# Supplementary Note: Sequential Edits to a Minibinder Against an AAA+ Superfamily Protein

The target is an AAA+ superfamily protein from *Indibacter alkaliphilus*; the sequence shown may be one domain of it.

Target sequence: MKIHFARGAVFENLILTEILKNELNQGQKPNVYYWRDNHQNVVDIIQEKNSKLIAYEIKSSETYHLDFLKGLKYIKKLAPDTTLKLIYAGELYQEREGIQIRNWKNLE

Starting design, which serves as the first reference: MSEGTRAIYRLVRAGRAARREIRRRYGEDAPVRVYLDPSDDTVRTMAVVDGGVVYRADSLEAADRLAEELEA

The two are predicted to dock like this:
């Protein structure tokens, strides 16, 4: 598999697989939902875990861009109690504007 | 809890019930995806199998009714 030719779809599938794997390994049924918005604001996955909502935006880029947070900022306004995670291929491990930024190998 | 967060939970409840019912009727391996749109002008849950919508709720009230019907 050549990462850079199908990176977006492969990367997103890897992340979804890791989330589902963690739920199965913990004996929990997957509570994953997809955001399909008729607007410009899109996040990839909503997860319900331990009675809390977690929204994930997944980007295949190794370089952080400010526009990666657009969809999560929309969720932040709509549902401020939701945990917000940007998952990407770069090495930042920090929180910006209430959004946790993580490498895909370190989702927690 | 904010109204927006509560709205998402209402949509999730409907989607969870729909997924459970699809798997009961079509098997645990049914390729179901549940889509949420909690946008203020498009409020809906859709449960989809192979690109076909099997369950749909187009309001928070419809989501509550769908959940109640399927949970019964």
């Amino acid at each position: 598999m050549k990462i850079h030719f199908a990176r977006g779809a492969v990367f997103e599938n890897l992340i979804l697989t890791e989330i589902l794997k963690n739920e199965l390994n913990q004996g929990q049924k997957p509570n994953v939902y997809y955001w399909r918005d008729n607007h410009q604001n899109v996040v990839d996955i909503i997860q319900e875990k331990n009675s809390k909502l977690i929204a994930y935006e997944i980007k295949s880029s190794e370089t952080y861009h400010l526009d990666f947070l657009k969809g999560l900022k929309y969720i932040k306004k709509l549902a401020p109690d939701t945990t917000l995670k940007l998952i990407y291929a770069g090495e930042l491990y920090q929180e910006r504007e209430g959004i946790q930024i993580r490498n895909w190998k370190n989702l927690e | 809890m904010s109204e927006g967060t509560r709205a998402i939970y209402r949509l999730v409840r409907a989607g969870r019930a729909a997924r459970r019912e699809i798997r009961r009727r079509y098997g645990e391996d049914a390729p179901v995806r549940v889509y949420l749109d909690p946008s203020d002008d498009t409020v809906r849950t859709m449960a989809v199998v192979d690109g076909g919508v099997v369950y749909r709720a187009d309001s928070l009230e419809a989501a509550d009714r769908l959940a109640e019907e399927l949970e019964a």

Every structure and every outcome below is computed by a model, and no experiment has yet tested any of them.

## Round 1: L36M

The edit L36M exchanges leucine for methionine in the binder's first strand. It is predicted to be tolerated, ranking level with the reference, which stays unchanged. Leu36 lies against the target's Tyr33, while its backbone pairs with the backbone of Tyr34 and Arg36. Met36 keeps all of this, plausibly because it is also nonpolar and of similar size. Elsewhere in the model, the binder's Arg16 loses its salt bridge with the target's Glu48, and Tyr9 loses its contact with the same residue, without a visible cost in rank.

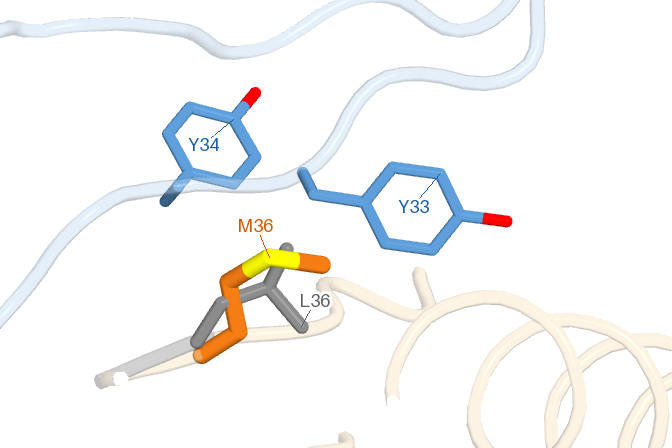
Close-up of L36M: the old side chain is gray, the new one orange, and the target's Tyr33 and Tyr34 blue. The close-ups each come from a single predicted structure, whose polar contacts are dashed; the description keeps to bonds found in a majority of the models.

## Round 2: E21Y/L36A/D37S

This round combines E21Y on the helix with L36A and D37S, neighbors in the first strand. The variant is a poorer predicted binder than the reference, which is kept. In the reference, Glu21 has no steady partner on the target, Leu36 covers Tyr33, and the binder's Asp37 lies against Arg36 while sitting near the target's own Asp37, a like charge. The variant's placement is too uncertain for its new contacts to be read. Alanine offers Tyr33 much less nonpolar surface than leucine, which may contribute, but the edits are not separated here.

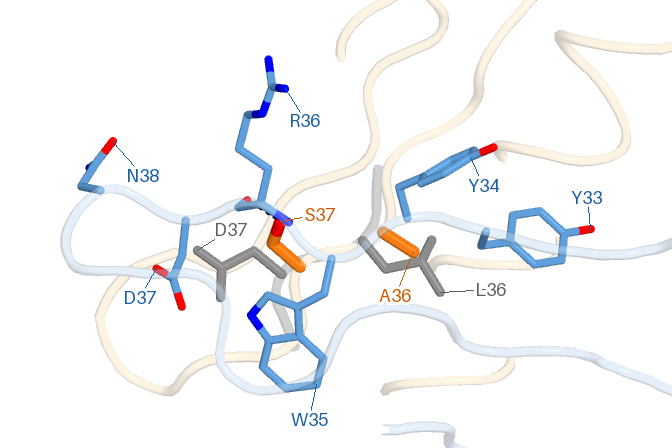
Close-up of L36A and D37S, with the target's Tyr33, Tyr34, Trp35, Arg36, Asp37 and Asn38.

## Round 3: Y9R/R33K/L36F

Here Y9R on the helix joins R33K and L36F in the first strand. The combination ranks lower than the reference and is not carried forward. Tyr9 touches the target's Glu48, Ser51, Lys52 and Leu53 and hydrogen-bonds to the backbone of the last three; Arg9 keeps only the bond to the backbone of Ser51. Lys33 still rests on Tyr34, as Arg33 does. Phe36 retains the strand pairing and the contact with Tyr33, and adds one with Trp35. The thinning of contacts at position 9 is the clearest loss, though the round cannot show that it causes the drop.

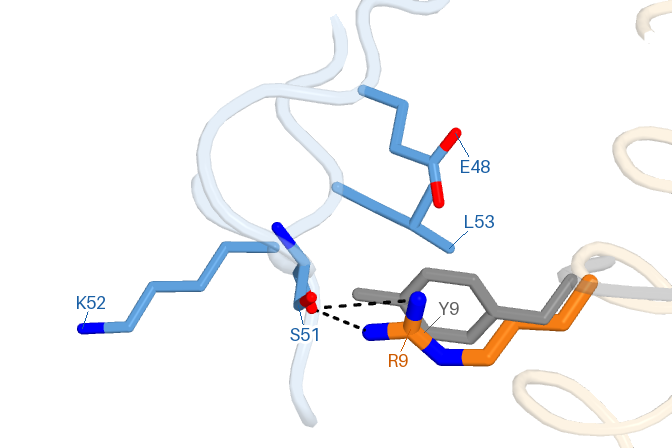
Close-up of Y9R, with the target's Glu48, Ser51, Lys52 and Leu53.

## Round 4: Y35Q

Y35Q replaces a tyrosine in the middle of the first strand with glutamine. Made alone, it is predicted to be damaging, and the reference stands. Tyr35 lies across the target's Tyr34 and Arg36, whereas Gln35 reaches only Arg36. The binder's Arg33 also ends up near Arg36, placing two positive charges close together. A likely reason for the drop is the loss of the aromatic ring, which can stack against both a tyrosine and an arginine in a way that glutamine cannot.

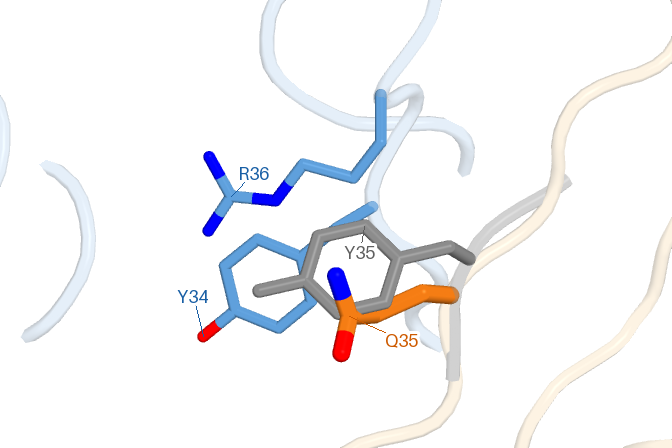
Close-up of Y35Q, with the target's Tyr34 and Arg36.

## Round 5: Y9R

Y9R, part of the combination in round 3, is now tested by itself on the helix. Alone it ranks about even with the reference, which remains in place. Arg9 gives up the tyrosine's contacts with the target's Glu48, Ser51 and Lys52, but it still touches Leu53 and hydrogen-bonds to the backbone of Ser51. Those remaining interactions may be enough to hold its rank. The result also suggests that Y9R does not by itself account for the drop in round 3, leaving R33K, L36F or the combination under suspicion.

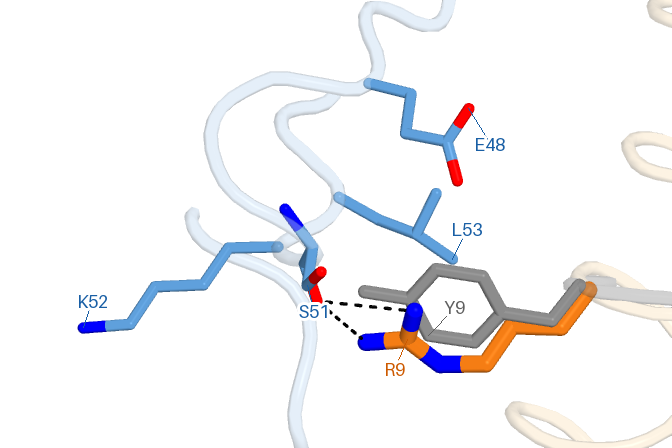
Close-up of Y9R as a single edit, with the target's Glu48, Ser51, Lys52 and Leu53.

## Round 6: P38G

P38G removes the proline side chain near the end of the first strand. The change is predicted to be tolerated, with no clear shift in rank, and the reference is retained. Pro38 sits against the target's Trp35 and Leu78, both nonpolar. Gly38, with no side chain to offer, only grazes Trp35 and Tyr74 and loses Leu78. On chemistry alone a penalty might be expected, so the contacts do not explain why the prediction is neutral.

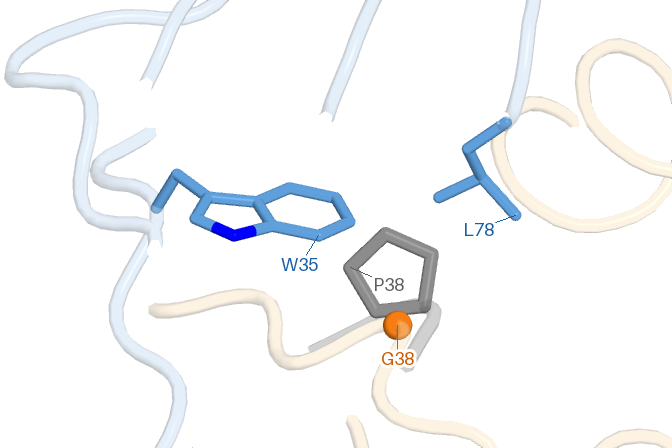
Close-up of P38G, with the target's Trp35 and Leu78.

## Round 7: R16E/L36G/D41E

This round joins R16E on the helix, L36G in the first strand and D41E in the loop that follows it. Together the edits are predicted to weaken binding by a large margin, and the reference is unchanged. Arg16 forms a salt bridge with the target's Glu48, Leu36 covers Tyr33, and Asp41 hydrogen-bonds to His39. The variant's pose is not reliable enough to show what replaces these contacts. One plausible factor is charge: a glutamate at position 16 would face Glu48 with repulsion instead of attraction. The share owed to each edit remains unknown.

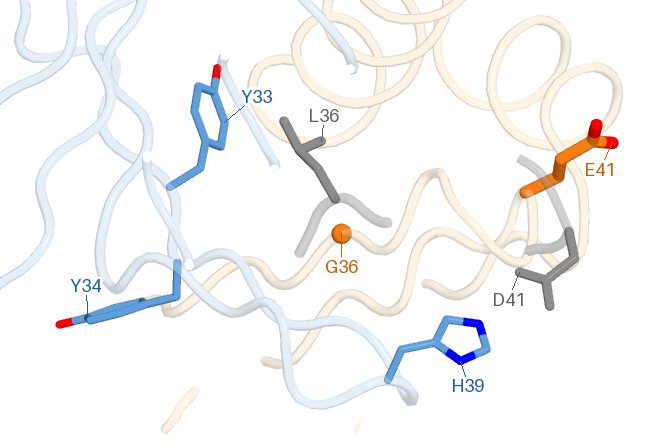
Close-up of L36G and D41E, with the target's Tyr33, Tyr34 and His39.

## Round 8: D40V

D40V puts a small nonpolar side chain in place of an aspartate in the loop after the first strand. It ranks level with the reference, which is kept. Asp40 has no lasting contact with the target, and Val40 makes only a marginal one, with Tyr74. An edit that neither breaks nor builds much at the interface would be expected to matter little, and the prediction agrees.

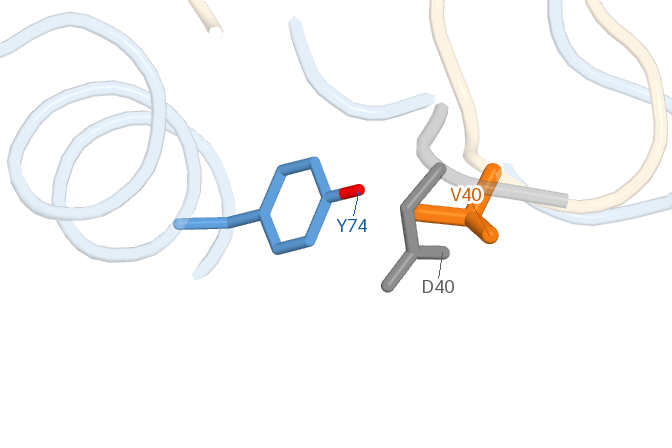
Close-up of D40V, with the target's Tyr74.

## Round 9: T42S

T42S trims a methyl group from a residue at the start of the second strand. The variant is predicted to bind about as well as the reference, so nothing is carried forward. Thr42 lies at the edge of the interface, lightly touching the target's Asn38 and His39; Ser42 keeps only the light touch on Asn38. Serine retains the hydroxyl group, so the chemistry hardly changes. Tyr9, far along the chain, loses its contact with Glu48 in this model, again with no evident penalty.

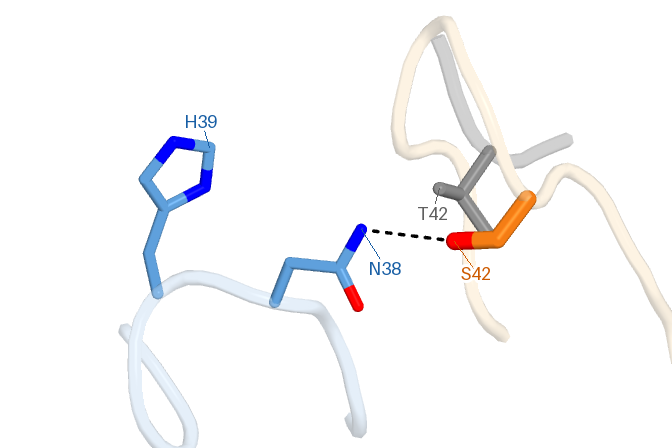
Close-up of T42S, with the target's Asn38 and His39.

## Round 10: G4L/T5Q/R33P

G4L and T5Q, at the start of the helix, are combined with R33P in the first strand. The variant ranks lower, and the reference stays. Leu4 gains a firm contact with the target's Leu78, where Gly4 has only slight ones with Leu78 and Ala79. Against that, Gln5 keeps Ala79 but loses Thr5's contact and hydrogen bond with Asp81, and the binder's Ser2 drops away from Pro80. Pro33 has little hold on Tyr34, which Arg33 covers. The added nonpolar contact apparently does not offset these losses, though which edit matters most cannot be told.

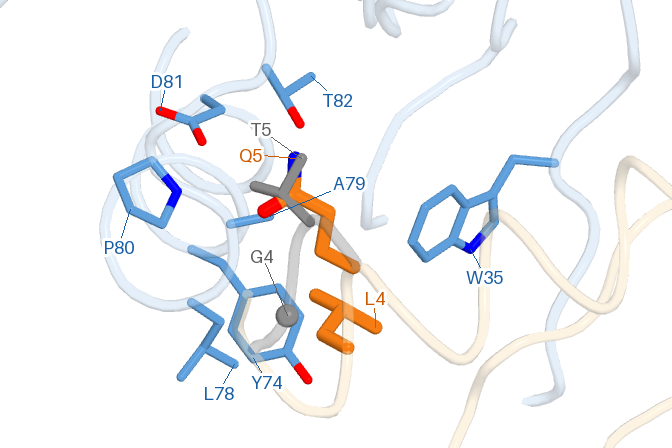
Close-up of T5Q and G4L, with the target's Trp35, Tyr74, Leu78, Ala79, Pro80, Asp81 and Thr82.

## Round 11: I8R/R16F/R44S

Two helix edits, I8R and R16F, are made together with R44S in the second strand. The result is a far poorer predicted binder, and the reference is kept. Ile8 rests on the target's Leu53, Arg16 pairs with Glu48, and Arg44 only skims Asn38. No trustworthy pose exists for the variant, so its new contacts stay unknown. The helix edits plausibly hurt by mismatch, since I8R sets a charge beside a nonpolar leucine and R16F removes the positive partner of a glutamate, but neither is isolated.

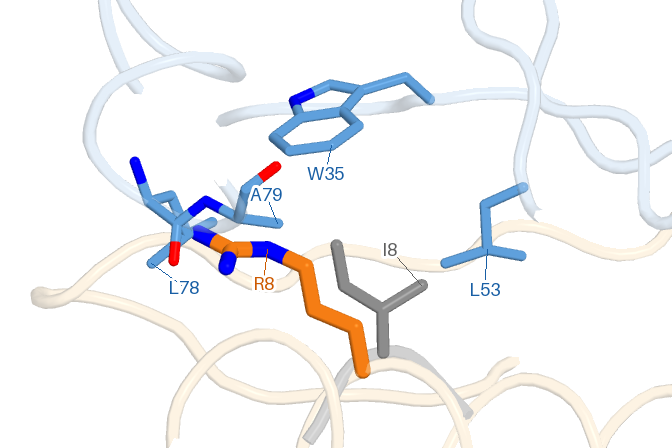
Close-up of I8R, with the variant laid onto the earlier design's pose and the target's Trp35, Leu53, Leu78 and Ala79 drawn.

## Round 12: V12I

V12I lengthens a nonpolar side chain on the helix by one carbon. It ranks higher than the reference and becomes the new reference. Both Val12 and Ile12 lie against the target's Tyr33, so the type of contact is unchanged. What the model adds is a hydrogen bond between the binder's Arg19 and Tyr33. The larger isoleucine probably fills the space beside the tyrosine ring somewhat better, an inference that fits the gain but is not proved by it.

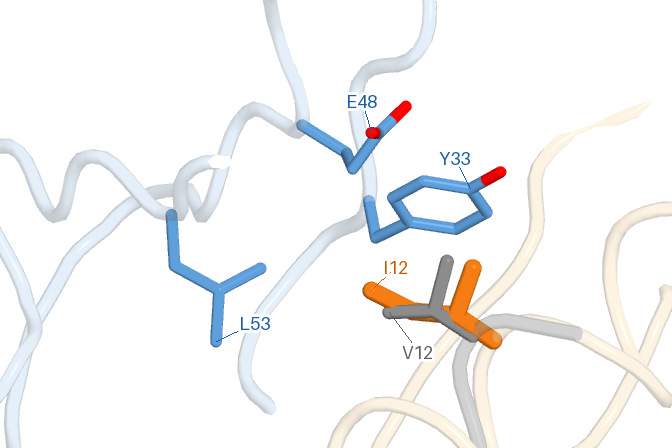
Close-up of V12I, with the target's Tyr33, Glu48 and Leu53.

## Round 13: R44V

R44V, made on the design that now carries Ile12, swaps a charged residue in the second strand for a nonpolar one. It is predicted to be tolerated, with no real change in rank, and the reference remains. Neither Arg44 nor Val44 has a steady contact with the target. Other parts of the model do shift: Arg19 loses its contact and hydrogen bond with Tyr33, and Pro38 loses Leu78. Why these losses leave the rank untouched is not clear from the contacts.

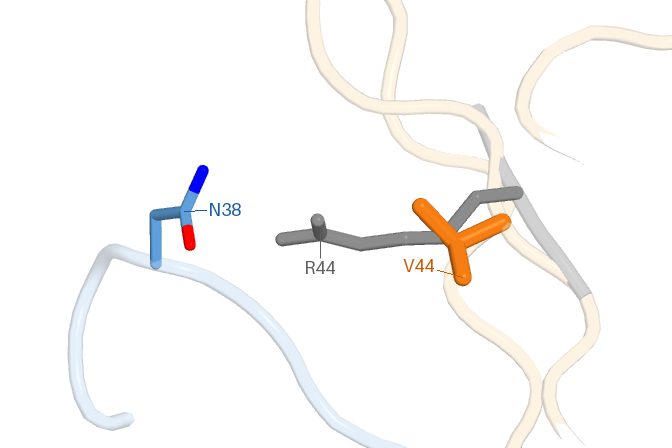
Close-up of R44V, with the target's Asn38.

## Round 14: Y9N/R16M/R33Y

Y9N and R16M on the helix are combined with R33Y in the first strand. This variant is predicted to be strongly damaging, and the reference is not replaced. In the reference, Tyr9 touches the target's Glu48 and Leu53 and hydrogen-bonds to the backbone of Ser51, Arg16 makes only a slight contact with Tyr33, and Arg33 covers Tyr34. The variant's own contacts cannot be read with confidence. Asparagine is shorter and more polar than tyrosine and may serve Leu53 poorly, but the blame cannot be divided among the edits.

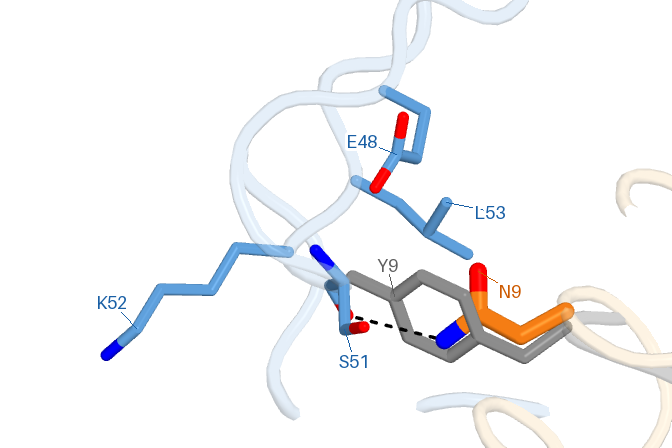
Close-up of Y9N, with the target's Glu48, Ser51, Lys52 and Leu53.

## Round 15: L36V

L36V shortens the nonpolar side chain in the first strand that faces the target's Tyr33. Its predicted rank matches that of the reference, which is kept. Val36 still lies against Tyr33 and still pairs backbone to backbone with Tyr34, though the pairing with Arg36 is no longer seen. As with methionine in round 1, a nonpolar side chain seems sufficient to keep this position working.

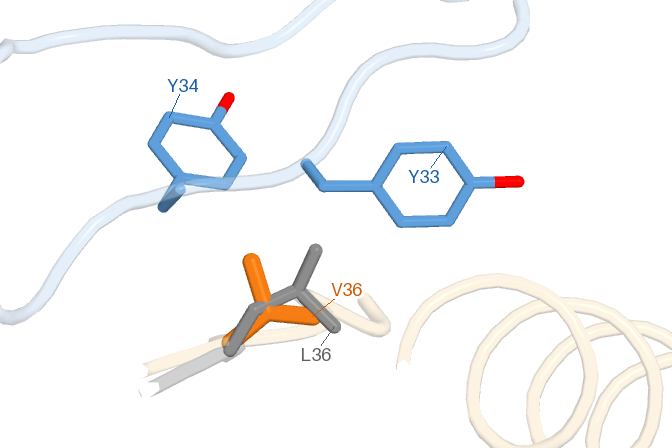
Close-up of L36V, with the target's Tyr33 and Tyr34.

## Round 16: D37Q

D37Q replaces a negatively charged residue of the first strand with a neutral one. The edit is predicted to be tolerated, no better and no worse, and the reference stands. The binder's Asp37 touches the target's Arg36 and Asp37, the latter an unfavorable pairing of like charges. Gln37 keeps Arg36, is free of that repulsion and hydrogen-bonds to Asn38. It also gives up the negative charge beside Arg36, so gain and loss may roughly cancel.

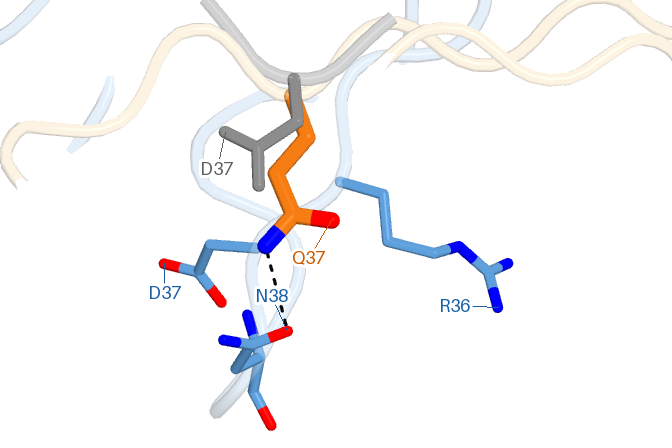
Close-up of D37Q, with the target's Arg36, Asp37 and Asn38.

## Round 17: Y9L

Y9L places a leucine at the helix position already tested with arginine and asparagine. The edit is predicted to strengthen binding by a large margin, and the design carrying it becomes the reference. Leu9 touches the target's Glu48 and Ser51 but gives up the tyrosine's contact with Leu53 and its hydrogen bond to the backbone of Ser51. The gains lie nearby: the binder's Thr5 now contacts Leu53 and hydrogen-bonds to Asp81, as does Ser2. Perhaps the smaller leucine leaves room for Thr5 to approach, but the contacts do not fully account for so large an effect.

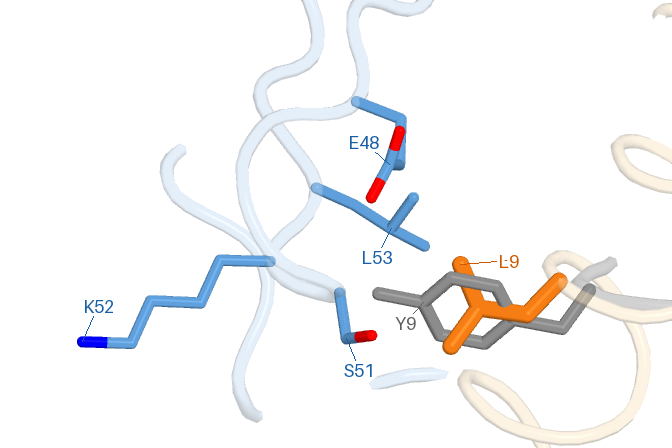
Close-up of Y9L, with the target's Glu48, Ser51, Lys52 and Leu53.

## Round 18: E28P

E28P changes a glutamate in the loop between the helix and the first strand to proline. It ranks on a par with the reference, which is retained. Glu28 has only a faint contact with the target's Lys29, and Pro28 has no lasting contact at all. So weak a link between opposite charges probably contributes little, which would explain why its loss goes unnoticed.

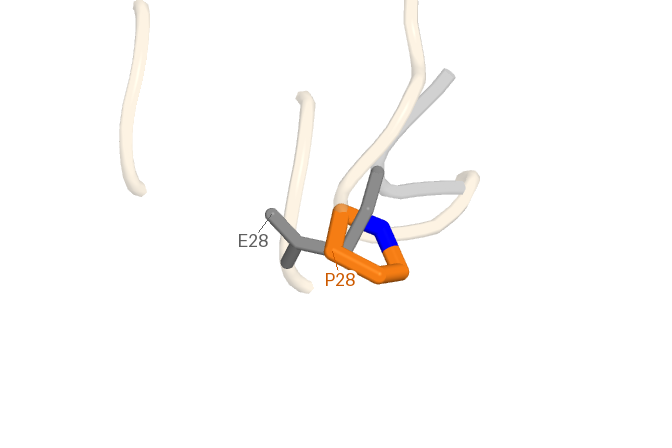
Close-up of E28P; no target residue is close enough to be drawn.

## Round 19: A7Q/P38L/V43A

A7Q on the helix, P38L in the first strand and V43A in the second are made together. The variant ranks higher than the reference and replaces it. Positions 7 and 43 have no steady contact with the target before or after. Leu38 keeps the proline's contacts with Trp35 and Leu78 and adds a hydrogen bond from its backbone to Tyr74, while the binder's Ile8 and Leu36 both come to rest on Trp35. The visible changes therefore center on the nonpolar surface around Trp35, which leucine suits, but the edits at 7 and 43 may also contribute.

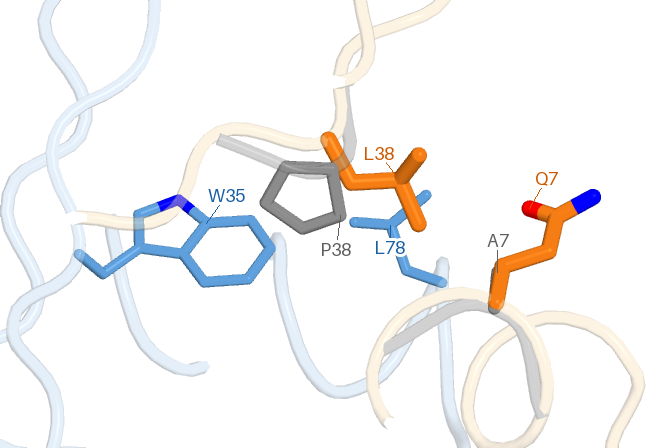
Close-up of P38L and A7Q, with the target's Trp35 and Leu78.

This last variant is the best design overall, and its predicted rank is far above that of the start. It carries A7Q, Y9L, V12I, P38L and V43A.

Final design: MSEGTRQILRLIRAGRAARREIRRRYGEDAPVRVYLDLSDDTARTMAVVDGGVVYRADSLEAADRLAEELEA

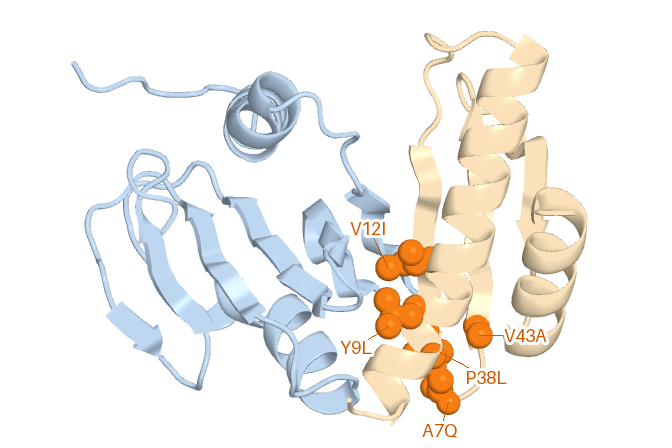
The whole final complex, with the target pale blue, the binder pale orange, and the side chains that differ from the start shown as orange spheres.

## What this target wants from a binder

The predictions favor a helix and a strand that share the work. On the helix, positions 8, 9 and 12 call for nonpolar side chains. Leucine at 9 brings the largest single gain, while arginine there is merely tolerated, and isoleucine at 12 is preferred to valine. Ser2 and Thr5 supply polar contacts to the target's Asp81. Arg16 can pair with Glu48, and every combination that replaces it falls far, yet no round tests it alone, and the model in round 1 loses the salt bridge without losing rank. Arg19, never edited, reaches Tyr33 and the backbone of Val32.

In the first strand, residues 34 and 36 pair with the target's backbone. Position 36 accepts leucine, methionine or valine against Tyr33; alanine, glycine and phenylalanine appear only in combinations that rank lower. Position 35 favors tyrosine over glutamine, the clearest single loss. Arg33 covers Tyr34, and its replacements also fall only in company, so its need for arginine is likely but unsettled. Position 38 tolerates glycine, and leucine there belongs to an improved combination.

What to avoid, as far as the predictions go, is losing the aromatic ring at 35 and, with less certainty, placing a charge at 8 or a negative charge at 16. Positions 28, 40, 42 and 44 tolerate the single edits tried, and so are better places for adjusting other properties than for seeking affinity.